The target is a primase C-terminal 2 domain-containing protein, or possibly one domain of it, with this sequence: MADDIFTTLDWSEPPKDMSKPLQALWWLKKGEFRVGPEWEKAHNIVQAMEGVQQFDWVHALMHWIEADMGNADYWYRRAGKRRATASVSAEWEHIAAALSEVTKH

Its binding site spans helices and neighbouring loops, and the binder is a nanobody that starts as: QLQLVESGGGLVQAGGSMRLSCAASGTNPNIVFGWHRQAPGKQRELVAKILLEYTVYDDSVKGRFTISRDNTKNTVYLQMNSLKVEDTAVYYCAAQDTSPPDYRYWGQGTQVTVSS

The two are predicted to dock like this:
Amino acid sequence: MADDIFTTLDWSEPPKDMSKPLQALWWLKKGEFRVGPEWEKAHNIVQAMEGVQQFDWVHALMHWIEADMGNADYWYRRAGKRRATASVSAEWEHIAAALSEVTKH
Amino acid sequence: QLQLVESGGGLVQAGGSMRLSCAASGTNPNIVFGWHRQAPGKQRELVAKILLEYTVYDDSVKGRFTISRDNTKNTVYLQMNSLKVEDTAVYYCAAQDTSPPDYRYWGQGTQVTVSS
């Protein structure tokens, strides 16, 4: 699952069979964890279903990426999650691994 | 253009149940569908929304209302149980593309009246 994200980043769109939260993570990785057009595409996804744990968890990472730690903490709380790692890149890997297990259903 | 046609509204006693339907044309699976409601003298408010298998409900309806989608019929439903007088409103079906530009489409509305 994380391998699928890694092997498709030169595509213009995420694989359609990815769950929406995984598609948001795909955009964040494609945008190299920077605020910009890819971040905005991920943001459109996560804000569409605020209140869903998987969406709120990715939303938290997105605010970490923009260094808005107050909002990041808010979205971690809403998702029932805590920051698990010391860097955005490591956190992305952590979230991607967890969400890949959920989407196997 | 996406067109939305609501049906199923009417009069129901408190404690009763009702199902609203919204038939959509020309849609794809990546569109967020929602039900909103507007009571007399109040602003339109979100009731529930659905994107694929994901759902969100307003706190006032959790446990009583269920939104669902039949992709083969391009139809979205709102099952309303344990209805209260406070649920009285015009209910609107809405659809929103999750990509920019962010277009939102509305149905005509259907009246739900809950009598005590």

Numbering runs sequentially along each chain and follows no antibody scheme. The structures and binding outcomes described here are all predictions, with no measured affinities behind them.

The site includes the target's Met18 to Pro21 segment and a stretch from Asn44 to Phe55. At the start, the binder's CDR1 loop meets target Lys20, CDR3 meets Asn44, and CDR2 covers Lys20, Pro21, Ala48, Met49, Val52 and Phe55. Each mutant is made from, and compared with, the best design so far, called the template.

The first mutant, Leu51Val, alters a CDR2 leucine that rests against target Met49. Its predicted binding trails the template's by a wide margin. No reliable bound structure emerges, but valine is shorter and branches closer to the backbone, so it may fit poorly against the methionine.

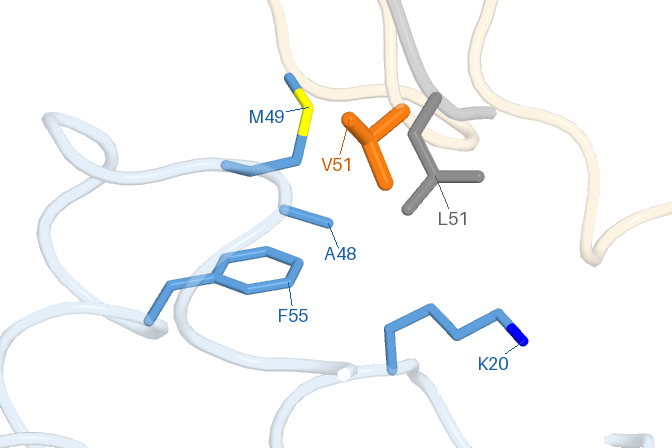
Leu51Val is overlaid on the template's pose, with the old side chain gray, the new one orange, and target Lys20, Ala48, Met49 and Phe55 blue. Dashes in these pictures mark polar contacts in a single prediction; the discussion ignores those that don't recur across predictions.

Lys49Tyr/Ile50Trp/Leu51Ile changes three consecutive CDR2 residues. Lys49 hydrogen-bonds to the backbone of target Ala48 and, like Leu51, lies against target Met49, which Ile50 only grazes. The mutant's computed affinity sinks far below the template's. Its placement is uncertain; added bulk or a lost hydrogen bond could be responsible, but no single change can be blamed.

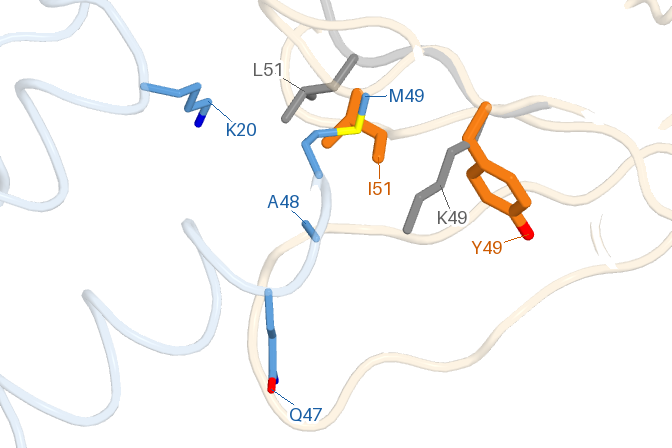
Leu51Ile and Lys49Tyr are overlaid on the template's pose near target Lys20, Gln47, Ala48 and Met49.

Leu52Glu puts an acid in place of a CDR2 leucine that leans on target Lys20. It yields a binder predicted to grip far more firmly, and this becomes the template. Glu52 keeps the packing and adds a hydrogen bond to the lysine's backbone. Glutamate probably suits the spot because its carbons can lie along the lysine while its carboxylate accepts a hydrogen bond near a positive charge.

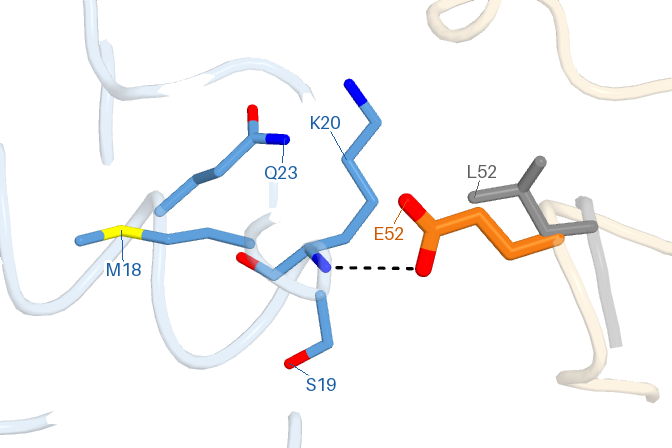
Leu52Glu is shown with target Met18, Ser19, Lys20 and Gln23.

In CDR1, Asn30Lys replaces an asparagine that hydrogen-bonds to target Lys20. Modelled binding falls short of the template's. The new lysine finds no lasting partner, plausibly because it cannot accept a hydrogen bond and carries the same charge as Lys20.

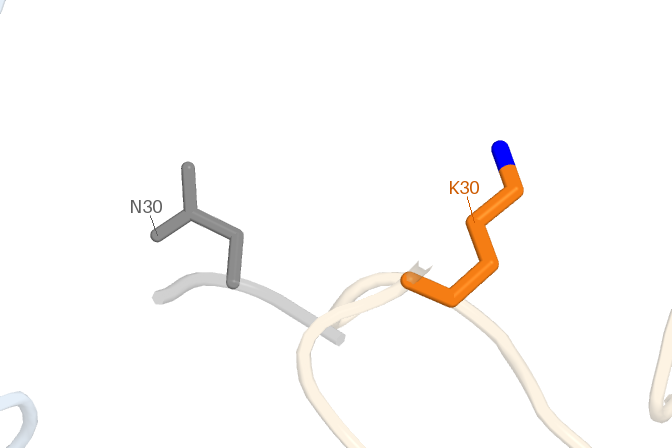
Asn30Lys is shown with the template overlaid on the mutant's pose and no target residue near enough to draw.

Lys49Phe/Leu51Ala/Glu52Tyr returns to CDR2, where Lys49 holds target Ala48 and Met49, Leu51 now nestles among target Lys20, Met49 and Phe55, and Glu52 bonds to the Lys20 backbone. Affinity is expected to drop far below the template's. No dependable pose is found. Losing polar anchors along with hydrophobic bulk is a likely cause, though the effects cannot be separated here.

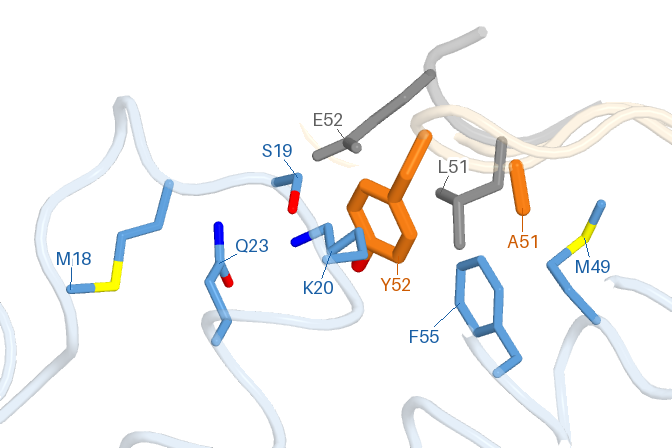
Glu52Tyr and Leu51Ala are overlaid on the template's pose near target Met18, Ser19, Lys20, Gln23, Met49 and Phe55.

Glu52Tyr alone exchanges the glutamate at target Lys20 for an aromatic ring. The resulting binder is predicted to hold much less firmly than the template. Tyr52 lies against target His105 instead, while binder Thr98 picks up a hydrogen bond to Lys20. These contacts apparently cannot replace those of the glutamate.

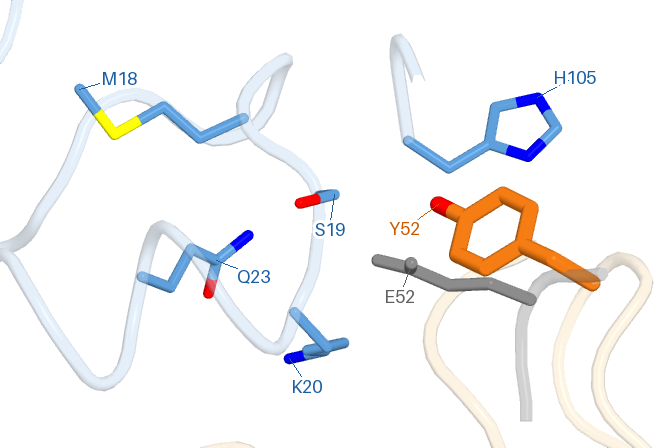
Glu52Tyr is shown with target Met18, Ser19, Lys20, Gln23 and His105.

Glu52Gly removes the side chain that packs and hydrogen-bonds at target Lys20. Computed binding lags far behind the template's. Glycine makes no persistent contact, presumably having nothing to reach with, and it may also loosen the loop.

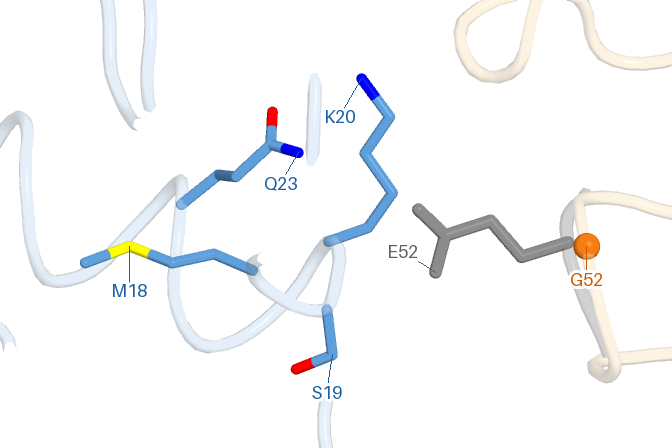
Glu52Gly is shown with target Met18, Ser19, Lys20 and Gln23.

Tyr54Leu changes a CDR2 tyrosine that covers target Pro21, Val52 and Phe55. The mutant's predicted affinity sinks far below the template's, and its bound position is unresolved. Leucine is hydrophobic too, so this patch seems to need something more, perhaps the reach and flat face of a ring.

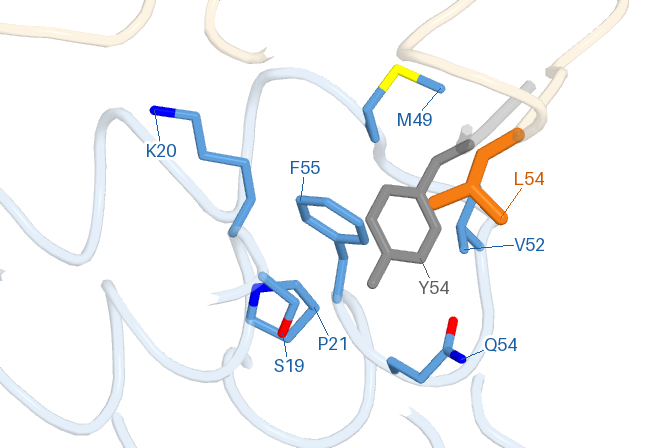
Tyr54Leu is shown among target residues including Pro21, Val52 and Phe55.

Val56Ala trims a CDR2 valine that sits against target Met49. It yields a binder with a weaker modelled grip than the template. Alanine only brushes target Met49 and Val52, suggesting that valine's extra methyl groups help bury the methionine.

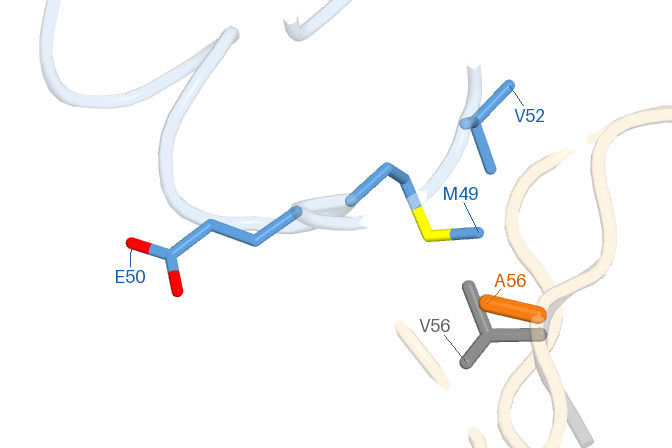
Val56Ala is shown with target Met49, Glu50 and Val52.

Glu52Arg reverses the charge of the residue bonded to the backbone of target Lys20. Predicted binding falls far short of the template's. Arginine still lies along Lys20, but hydrogen-bonds to the backbones of target Lys16 and Met18 instead. Like leucine, tyrosine and glycine, it offers no negative charge to complement Lys20, which may matter more than simply having hydrogen bonds.

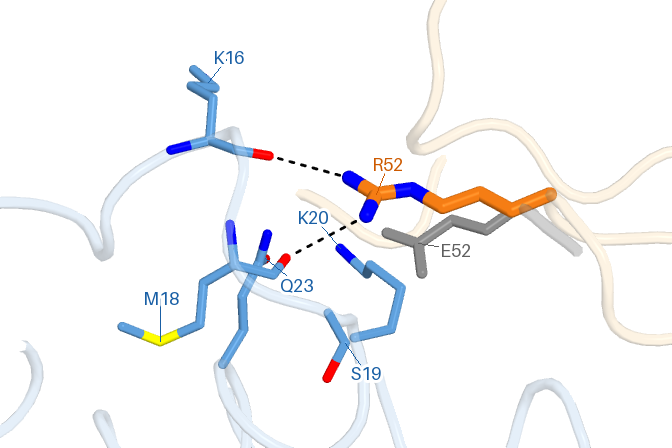
Glu52Arg is shown with target Lys16, Met18, Ser19, Lys20 and Gln23.

Tyr54Gln substitutes an amide for the ring lying on target Pro21, Val52 and Phe55. Affinity is computed to fall far below the template's. There is no trustworthy pose to inspect, but a flexible polar side chain is probably a poor match for this nonpolar patch.

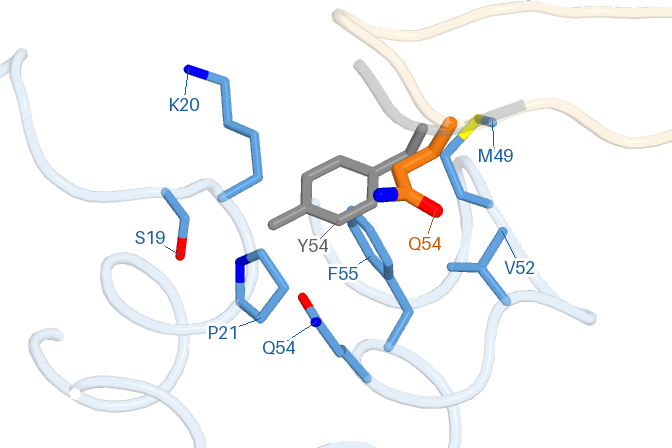
Tyr54Gln is shown among target residues including Pro21, Val52 and Phe55.

In CDR3, Thr98Ile alters a threonine that touches target Ala48. It yields a binder expected to grip more firmly, and the change joins Glu52 in the template. Ile98 reaches target Lys20 and Ile45 as well as Ala48, and binder Glu52 gains a salt bridge to Lys20. The larger, nonpolar side chain likely covers this helical surface more fully.

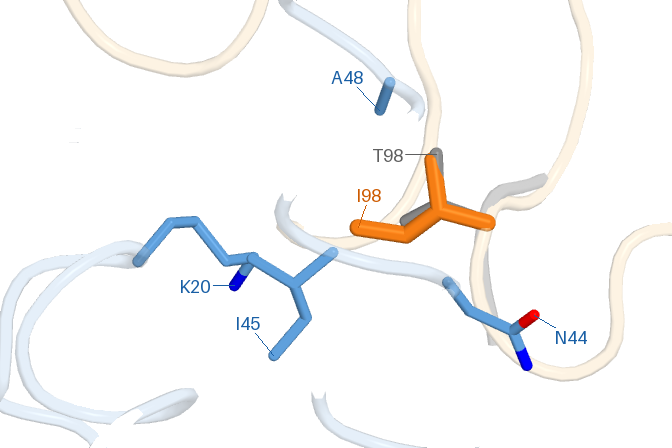
Thr98Ile is shown with target Lys20, Asn44, Ile45 and Ala48.

Asn30Lys is now made in this template, where the asparagine still hydrogen-bonds to target Lys20. Predicted binding trails the template's. Lys30 has no stable contact, and Lys20 also loses its salt bridge with binder Glu52 and a hydrogen bond with the backbone of binder Pro29. A positive charge here seems to disturb the whole network around the target lysine.

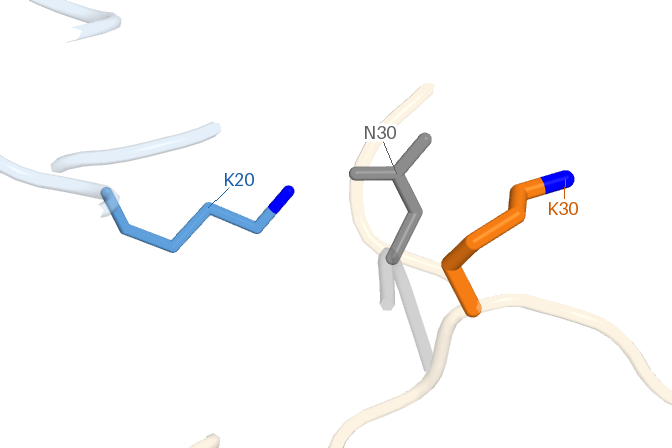
Asn30Lys is shown with target Lys20.

Tyr54Phe/Gln96Phe/Pro100Arg alters the ring on target Pro21, Val52 and Phe55, plus two CDR3 residues with no consistent target contact in this template. The mutant's modelled affinity rises above the template's, and all three changes are carried forward. Phe54 keeps the tyrosine's partners, Phe96 settles on target Ala48, Arg100 remains unengaged, and binder Glu52 now also touches target Ser19. The added packing may explain the gain, but no change is tested alone.

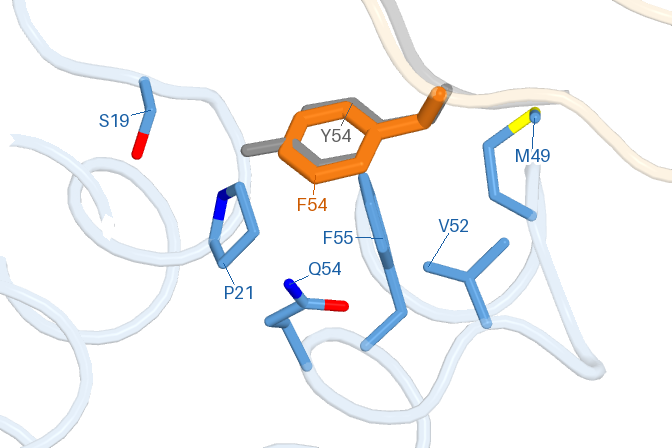
Tyr54Phe is shown among target residues including Pro21, Val52 and Phe55.

Phe96Tyr adds a hydroxyl to the ring resting on target Ala48. This binder is predicted to grip about as firmly as the template, which is retained. Tyr96 only skims Ala48, so close packing there may contribute little.

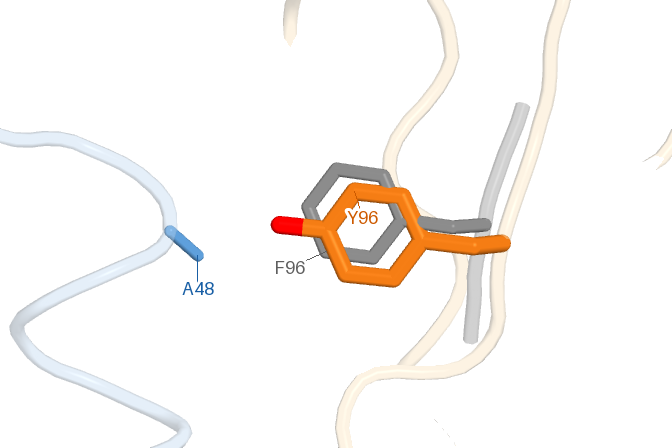
Phe96Tyr is shown with target Ala48.

Thr55Ile changes a CDR2 threonine in glancing contact with target Met49 and Val52. Computed binding resembles the template's, and threonine stays. Isoleucine touches the same residues just as lightly, so its extra hydrophobic surface probably goes unused.

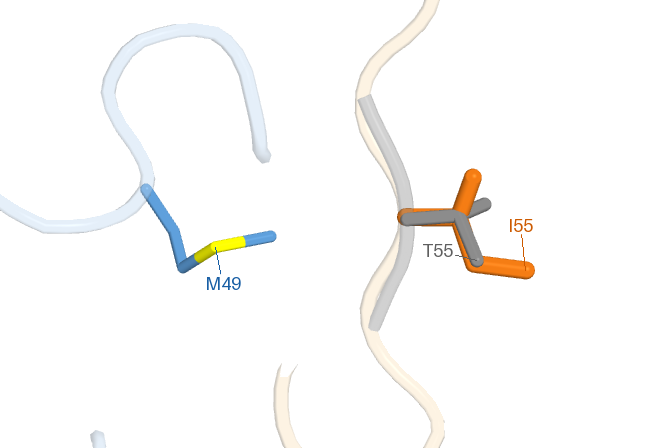
Thr55Ile is shown with target Met49.

Val56Ala recurs in the current template, whose valine still packs against target Met49. Its expected affinity drops below the template's. Alanine again merely grazes target Met49 and Val52, and binder Ile98 loses a contact it had acquired with target Asn44. The valine may therefore help seat the binder beyond its own neighbourhood.

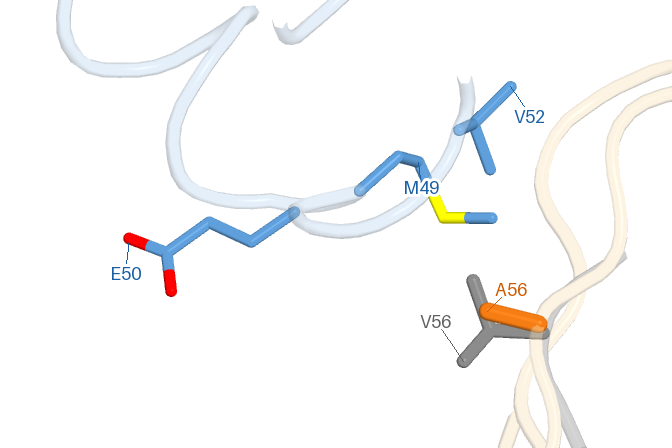
Val56Ala is shown beside target Met49, Glu50 and Val52.

Phe54Lys places a charged chain where the ring meets target Pro21, Val52 and Phe55. It yields a binder predicted to grip far less firmly than the template. Lys54 retains only target Val52. Elsewhere, binder Asn30 and Leu51 lose their holds on target Lys20, and Glu52 leaves target Ser19. As with leucine and glutamine, the missing ring is the likely cause, and it appears to support neighbouring contacts too.

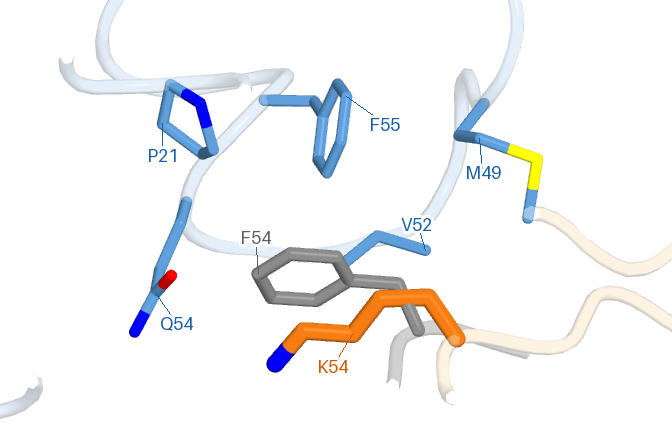
Phe54Lys is shown with target Pro21, Met49, Val52, Gln54 and Phe55.

Pro29Tyr replaces a CDR1 proline whose backbone hydrogen-bonds to target Lys20. Modelled binding is similar to the template's, so proline is kept. Tyr29 makes the same bond, which probably depends little on the side chain.

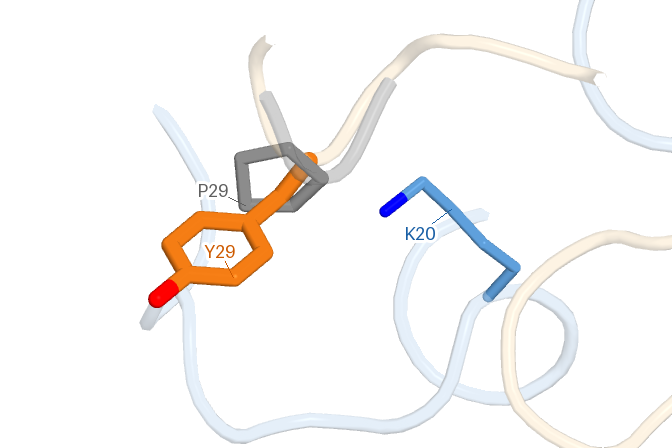
Pro29Tyr is shown with target Lys20.

The best design overall carries Leu52Glu/Tyr54Phe/Gln96Phe/Thr98Ile/Pro100Arg. It has a confidently modelled interface and is predicted to bind far better than the starting nanobody. Its sequence is: QLQLVESGGGLVQAGGSMRLSCAASGTNPNIVFGWHRQAPGKQRELVAKILEEFTVYDDSVKGRFTISRDNTKNTVYLQMNSLKVEDTAVYYCAAFDISRPDYRYWGQGTQVTVSS

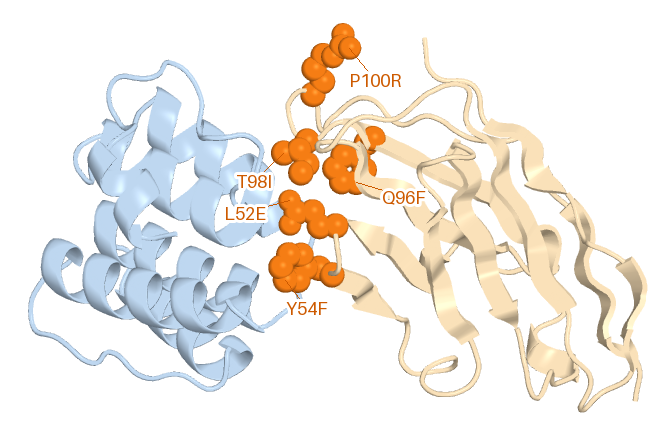
The final complex is shown with the target pale blue, the binder pale orange, and side chains that differ from the start as orange spheres.

The predictions favor a binder that surrounds target Lys20 with complementary partners. Glutamate is the best residue tried at binder position 52, where it engages both the lysine's backbone and its charge. Binder Asn30 and the backbone at position 29 add hydrogen bonds.

They also favor well-fitted nonpolar contacts next door: an aromatic ring at binder position 54 over target Pro21, Val52 and Phe55, leucine at 51 and valine at 56 against target Met49, and isoleucine at 98 along target Ile45 and Ala48. Binder Lys49 bonds to the target backbone, though its contribution is never isolated. Positions 29, 55 and 96 tolerate the single changes tried without a clear gain. The things to avoid in the binder, by these predictions, are a positive charge at 30 or 52, any loss of the acid at 52 or the ring at 54, and smaller side chains at 51 or 56.